User: My target is a bacterial polymerase beta nucleotidyltransferase domain-containing protein. How does the starting design, an 81-residue minibinder, sit against it?

Target: MSKADVKKIVKKYAKNLHKSDFPFSAIYLFGSHVTGKARKWSDIDVAVISNKLKGNKEKNILRLWQLRRDIDTRIEPLGFTVREFQNDEDPMVYEIRKTGIRIM

Starting binder: MSKEEKFFEALEEAFKSFTEEELEEILKVAFNSIDEAKELLVKYGVDEKKIEEGLEEIGNEGRFVQKIAGRIGDKQLELNQ

Predicted starting complex, target first:
Amino acid sequence: MSKADVKKIVKKYAKNLHKSDFPFSAIYLFGSHVTGKARKWSDIDVAVISNKLKGNKEKNILRLWQLRRDIDTRIEPLGFTVREFQNDEDPMVYEIRKTGIRIM
Amino acid sequence: MSKEEKFFEALEEAFKSFTEEELEEILKVAFNSIDEAKELLVKYGVDEKKIEEGLEEIGNEGRFVQKIAGRIGDKQLELNQ
Repeated sequence: MSKADVKKIVKKYAKNLHKSDFPFSAIYLFGSHVTGKARKWSDIDVAVISNKLKGNKEKNILRLWQLRRDIDTRIEPLGFTVREFQNDEDPMVYEIRKTGIRIM
Repeated sequence: MSKEEKFFEALEEAFKSFTEEELEEILKVAFNSIDEAKELLVKYGVDEKKIEEGLEEIGNEGRFVQKIAGRIGDKQLELNQ
């Protein structure tokens, strides 16, 4: 599966979030599909930056997972608030900002 | 298979015998106490070594918790179909 195919899948996921009234500030593709180490069965790691996660984080993380089921179950969303995503001391945030691909 | 993959494979296998109540119990604690979530997973038959190795490889407690919660959510939706 090509990187272009993965980007298309992530764009469909982003459109589904928008259609489902899940606001976001940004969406990044990161992980193995960006670094070129992806296998056919590799997860599609997607960072979703959204202040909706300030309220009832558990419910909203579960909603992110629910909303990918009709798109592609390989999508594994990782949710951040805007403030959380500004924390460059978090190694995961640093990796996403440095190597991730902004899809939205 | 990576250690992360081995853990989630074991988790999905264990989910085949979990009741809806057991799934909800883990979900209730997962975002508040990773240690309580681990204890429940062990109680319900998930290999403790695989849990620890999966968490170590992921290297981020927040990511680990979100992945577990997401897999529980998927299983809950399956049971309601």

Expert: Its fifth helix supplies most contacts. Binder R63 and Q66 rest against target L78, while salt bridges join binder R63 to target D45, binder K67 and R71 to target E76, and binder D74 to target R68 and R69. From the second helix, L27 meets target L62, and F31 meets target E58 and I61. All structures and outcomes here are computed, without experimental backing. Each step is compared with the parent sequence, the best design so far.

User: Binder R63 touches target F30, D45, L78 and M92, and binder R71 pairs with target E76. Does R63Y+R71A improve complementarity?

Expert: No, predicted binding is about unchanged, so the parent stays. Y63 keeps target F30 and L78 and hydrogen-bonds to D45 and the E76 backbone. A71 makes no lasting contact, while binder Q66 gains a backbone hydrogen bond to target W65. The new bonds may offset the lost salt bridges.

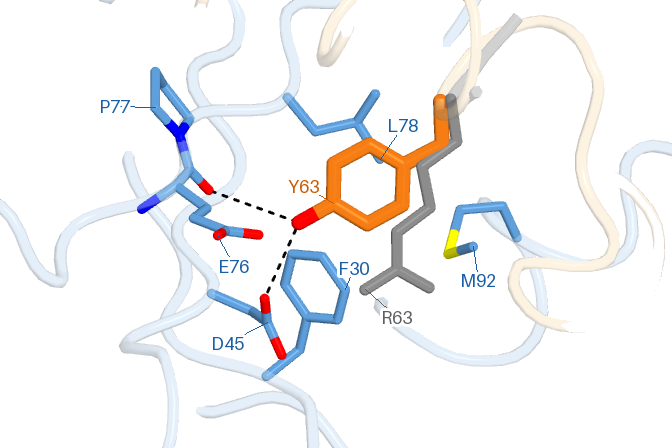
R63Y with target F30, D45, E76, P77, L78 and M92, the old side chain gray, the new orange and target residues blue. Each close-up shows one of several predicted models, with close polar atoms joined by dashes; some don't hold up in repeat predictions, and the text doesn't count them.

User: Binder F31 lies against target E58 and I61, while binder E78 has no stable partner. Does F31Y+E78R bind more or less avidly?

Expert: Much less avidly, by prediction. No reliable placement emerges, so contacts cannot show which substitution is responsible.

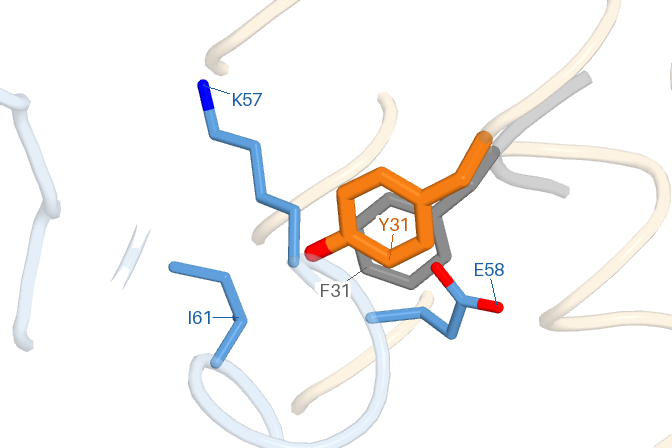
F31Y with target K57, E58 and I61.

User: Binder L27 touches target L62, and binder L77 touches target Q66 and R69. Is L27Y+L77Q a stronger binder?

Expert: No, it is predicted to be far weaker, with no dependable binding mode. Tyrosine may be too bulky beside target L62, though polar glutamine could also contribute.

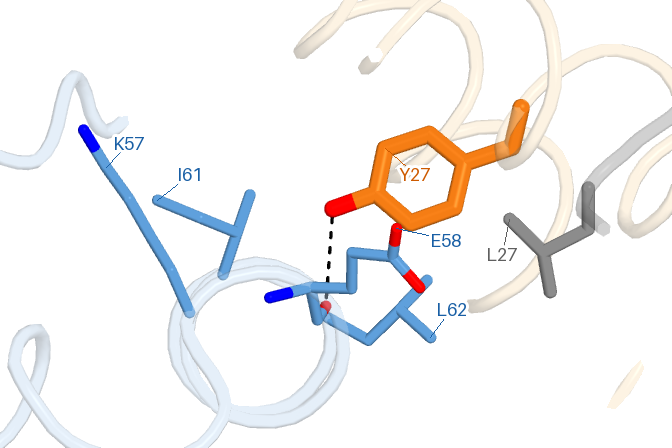
L27Y with target K57, E58, I61 and L62.

User: Binder G70 grazes target L62 and W65, while binder L55 makes no lasting contact. Does L55V+G70M improve the fit?

Expert: No, modelled binding worsens sharply, and the docking is uncertain. Glycine plausibly lets the helix approach more closely than methionine allows.

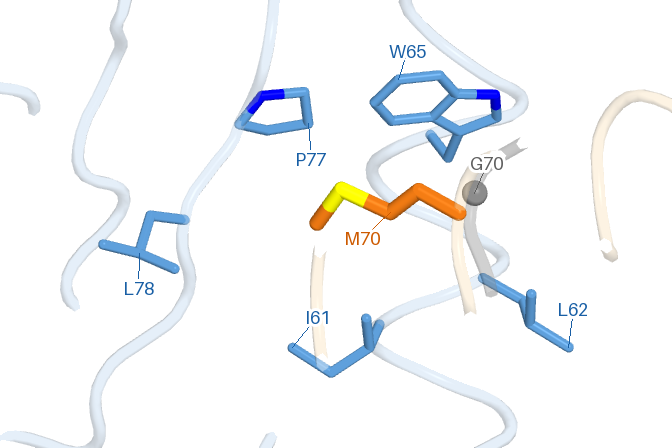
G70M with target I61, L62, W65, P77 and L78.

User: Binder Q66 touches target I61 and L78 and hydrogen-bonds to the G79 backbone. Binder A69 skims target L62. How avidly does Q66F+A69F bind?

Expert: Far less avidly in the prediction, without a convincing pose. Phenylalanine cannot replace glutamine's side-chain hydrogen bonding, and both rings may crowd the interface.

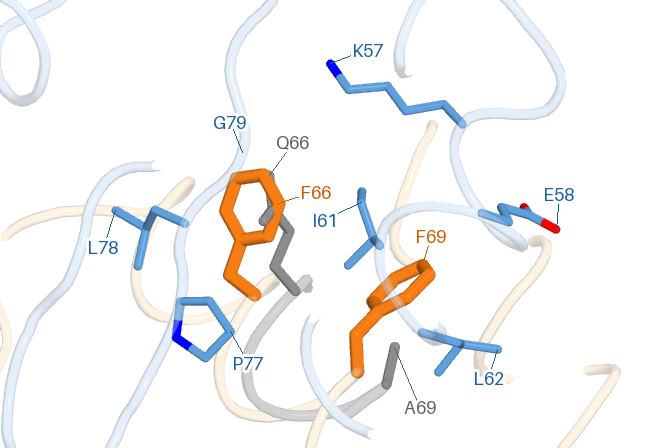
Q66F+A69F with target K57, E58, I61, L62, P77, L78 and G79.

User: Neither binder I26 nor K75 holds a target contact. Is I26V+K75R stronger?

Expert: Yes, it is predicted to be stronger and becomes the parent sequence. Neither new residue engages the target steadily, but binder F31 now also reaches target K57. A small shift of the second helix is possible, though the contacts leave the cause open.

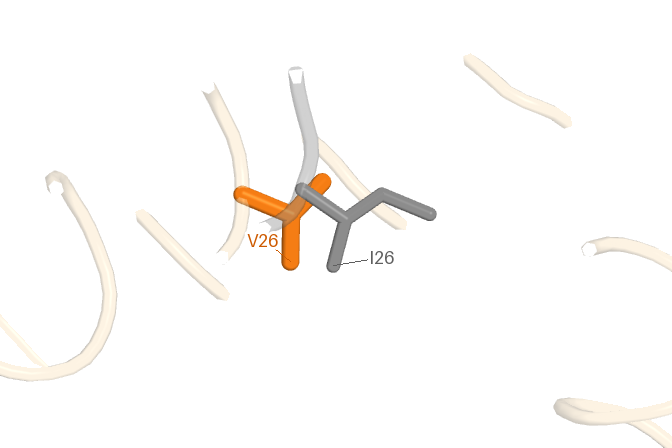
I26V, with no target residue near enough to draw.

User: Binder A69 brushes target I61 and L62, and binder R71 pairs with target E76. Does A69W+R71W improve complementarity?

Expert: No, predicted binding worsens greatly, leaving no reliable pose. Losing the R71 salt bridge is tolerated in R63Y+R71A, so bulk seems the likelier problem.

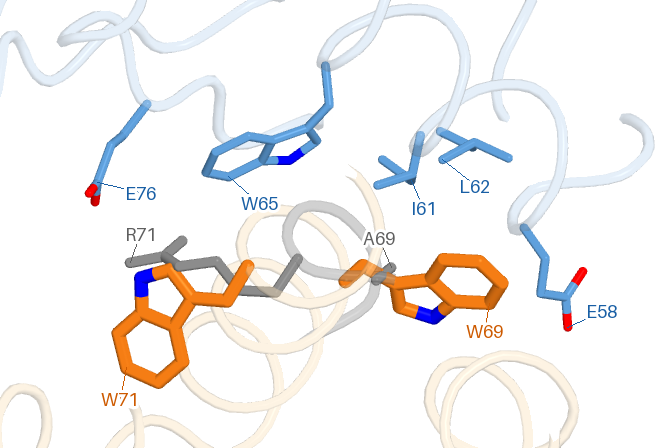
A69W+R71W with target E58, I61, L62, W65 and E76.

User: Binder F31 meets target K57, E58 and I61, and binder R63 meets target D45, L78 and M92. Is F31H+R63D more or less avid?

Expert: Much less avid, as modelled, and its placement is unresolved. Aspartate may repel target D45, while histidine offers a less hydrophobic ring.

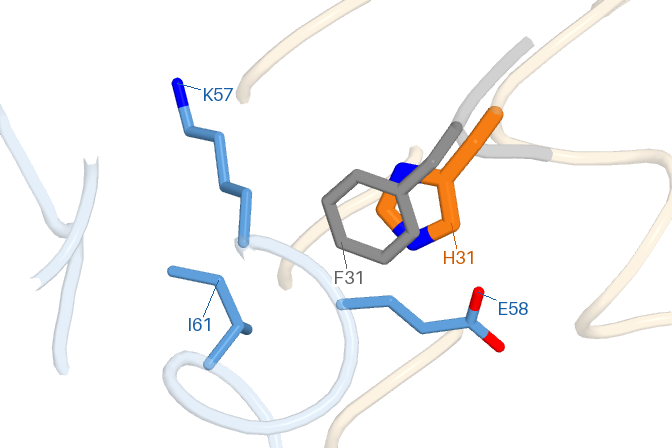
F31H with target K57, E58 and I61.

User: Binder Q66 contacts target I61, L78 and G79, and binder L77 leans on target R69. Is Q66I+L77Q stronger?

Expert: No, it is expected to be far weaker, with no trustworthy pose. Isoleucine's side chain cannot hydrogen-bond to target G79, a plausible cost, although L77Q also appears in an earlier losing pair.

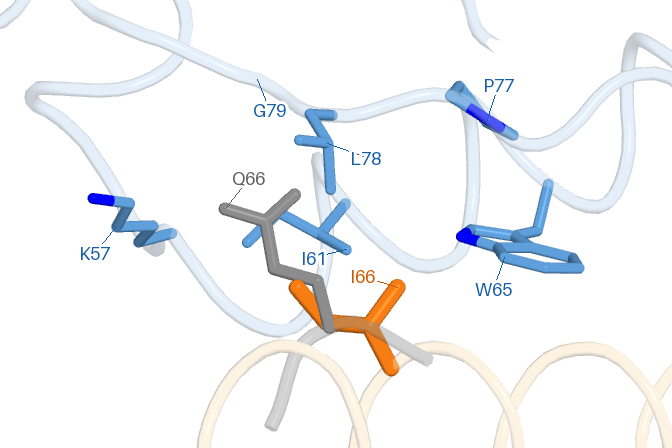
Q66I with target K57, I61, W65, P77, L78 and G79.

User: Binder V26 lacks a stable contact, and binder G73 just reaches target L62. Does V26I+G73A improve the fit?

Expert: Yes, predicted binding improves greatly, and both substitutions carry forward. Restored I26 makes no lasting contact, while A73 lightly touches target L62, W65 and Q66. Binder I72 settles against target L62, though binder D74 loses its bridge to target R69. Alanine favors helices more than glycine and may steady this one, but its effect is not isolated.

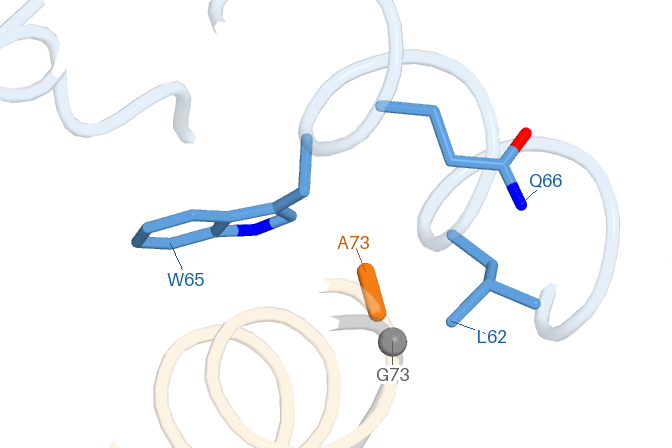
G73A with target L62, W65 and Q66.

User: Binder F31 covers target K57, E58 and I61, and binder R71 bridges to target E76. Does F31K+R71K bind more or less avidly?

Expert: Far less avidly, by prediction. K31 only grazes target E58, and K71 holds no contact. Losing the ring's packing is probably the larger cost.

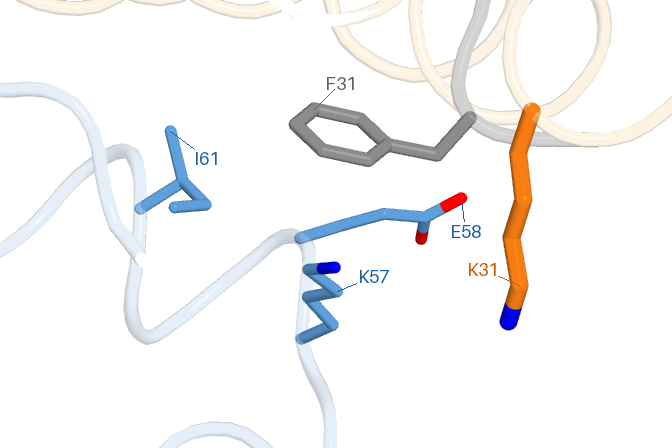
F31K with target K57, E58 and I61.

User: Binder A73 brushes target L62, W65 and Q66, and binder Q76 skims target L62. Is A73V+Q76S stronger?

Expert: No, computed binding is much weaker. V73 presses against target L62, and S76 has no steady partner. Binder L27, F31 and N60 lose contact with target E58, K57 and M92, respectively. Branched valine may wedge the surfaces apart.

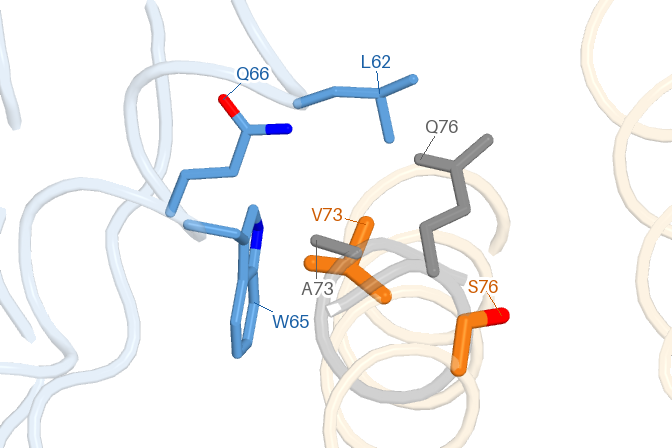
A73V+Q76S with target L62, W65 and Q66.

User: Binder G62 has no lasting contact, and binder L77 rests on target R69. Does G62S+L77A improve complementarity?

Expert: Yes, predicted binding improves, making this the parent sequence. S62 gains no steady contact, and A77 still meets target R69. Binder D74 regains its bridge to that arginine, while binder R71 loses its bridge to target E76. The smaller alanine might give the arginine room, but either substitution could be responsible.

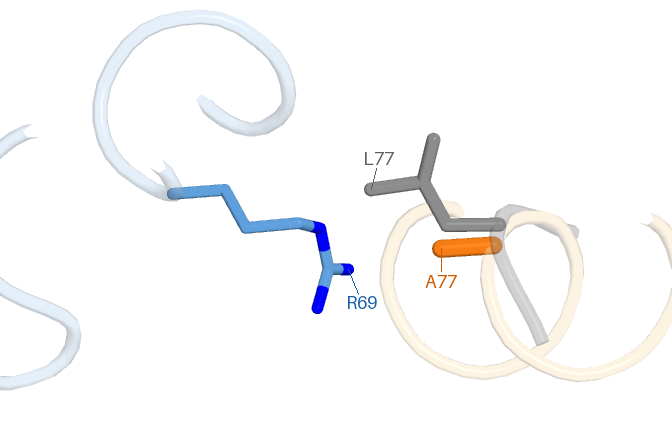
L77A with target R69.

User: Binder R63 contacts target D45, L78 and M92, and binder D74 pairs with target R68 and R69. How avidly does R63K+D74N bind?

Expert: About as avidly as the parent in the prediction, so it is not kept. K63 retains only target L78, N74 hydrogen-bonds to target R68, and binder A77 loses target R69. The contacts do not explain why these losses cost so little.

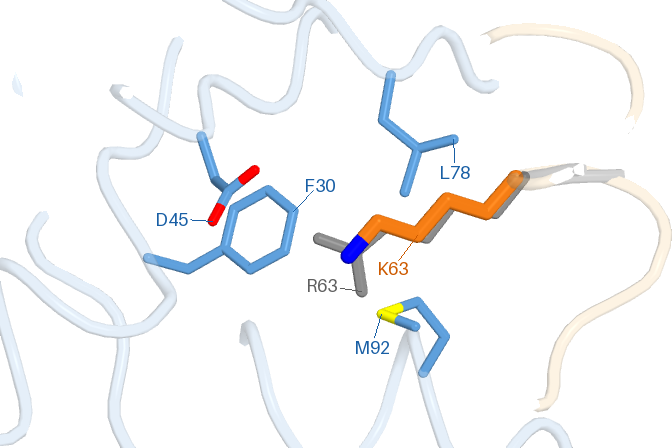
R63K with target F30, D45, L78 and M92.

User: Binder F31 sits against target K57, E58 and I61, and binder A73 against target L62. Is F31H+A73W stronger?

Expert: No, it is predicted to be far weaker and cannot be placed reliably. Tryptophan probably overfills alanine's space, though histidine may also weaken the packing.

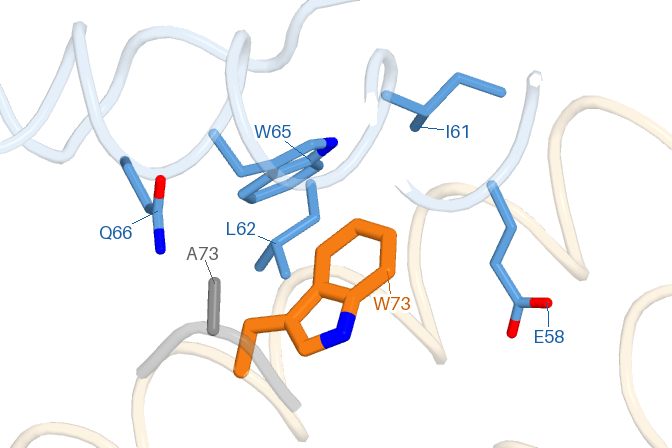
A73W with target E58, I61, L62, W65 and Q66.

User: Binder K49 has no stable target partner, while binder R63 contacts target D45, L78 and M92. Does K49E+R63K improve the fit?

Expert: No, modelled binding is essentially unchanged, and the parent stays. E49 makes no lasting contact, and K63 again keeps only target L78, suggesting that the bridge to target D45 is dispensable.

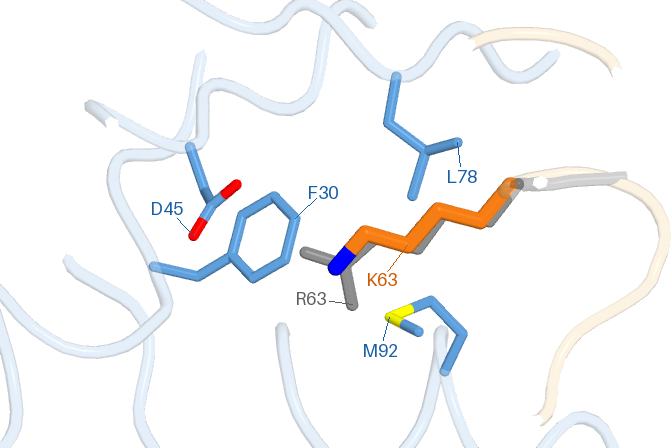
R63K beside target F30, D45, L78 and M92.

User: Which design is best overall?

Expert: The one carrying G62S+G73A+K75R+L77A relative to the start. It ranks far above the starting design, with a confidently predicted interface.

Its sequence: MSKEEKFFEALEEAFKSFTEEELEEILKVAFNSIDEAKELLVKYGVDEKKIEEGLEEIGNESRFVQKIAGRIADRQAELNQ

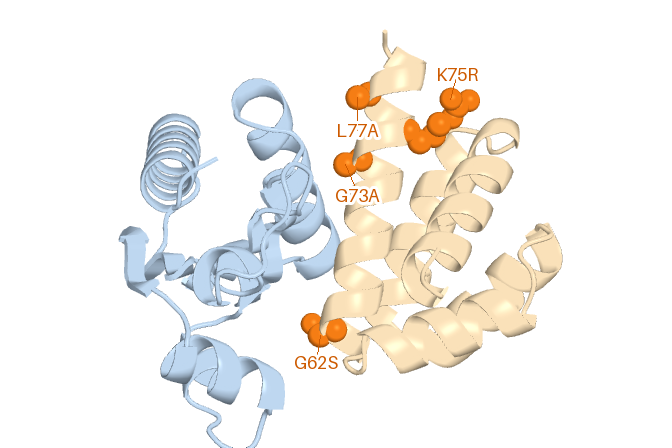
The final complex, with the target pale blue, the binder pale orange and side chains differing from the start as orange spheres.

User: What does this target want from a binder?

Expert: The predictions favor close hydrophobic packing around target I61 and L62, supplied by binder L27, F31, I72 and A73. They also favor glutamine at binder position 66, which combines packing with a hydrogen bond to the target G79 backbone. Small residues suit binder positions 69, 70 and 73, with alanine the best tried at 73, and alanine suffices at 77.

Around this core, binder R63, K67 and D74 complement target D45, E76 and the R68 and R69 pair, respectively. Some salt bridges appear negotiable, since variants with tyrosine or lysine at 63, alanine at 71 or asparagine at 74 hold level.

The predictions disfavor replacing binder F31 or Q66, adding bulk at 27, 69, 70 or 73, and placing an acid at 63. Because every step pairs substitutions, these preferences for individual positions remain inferences.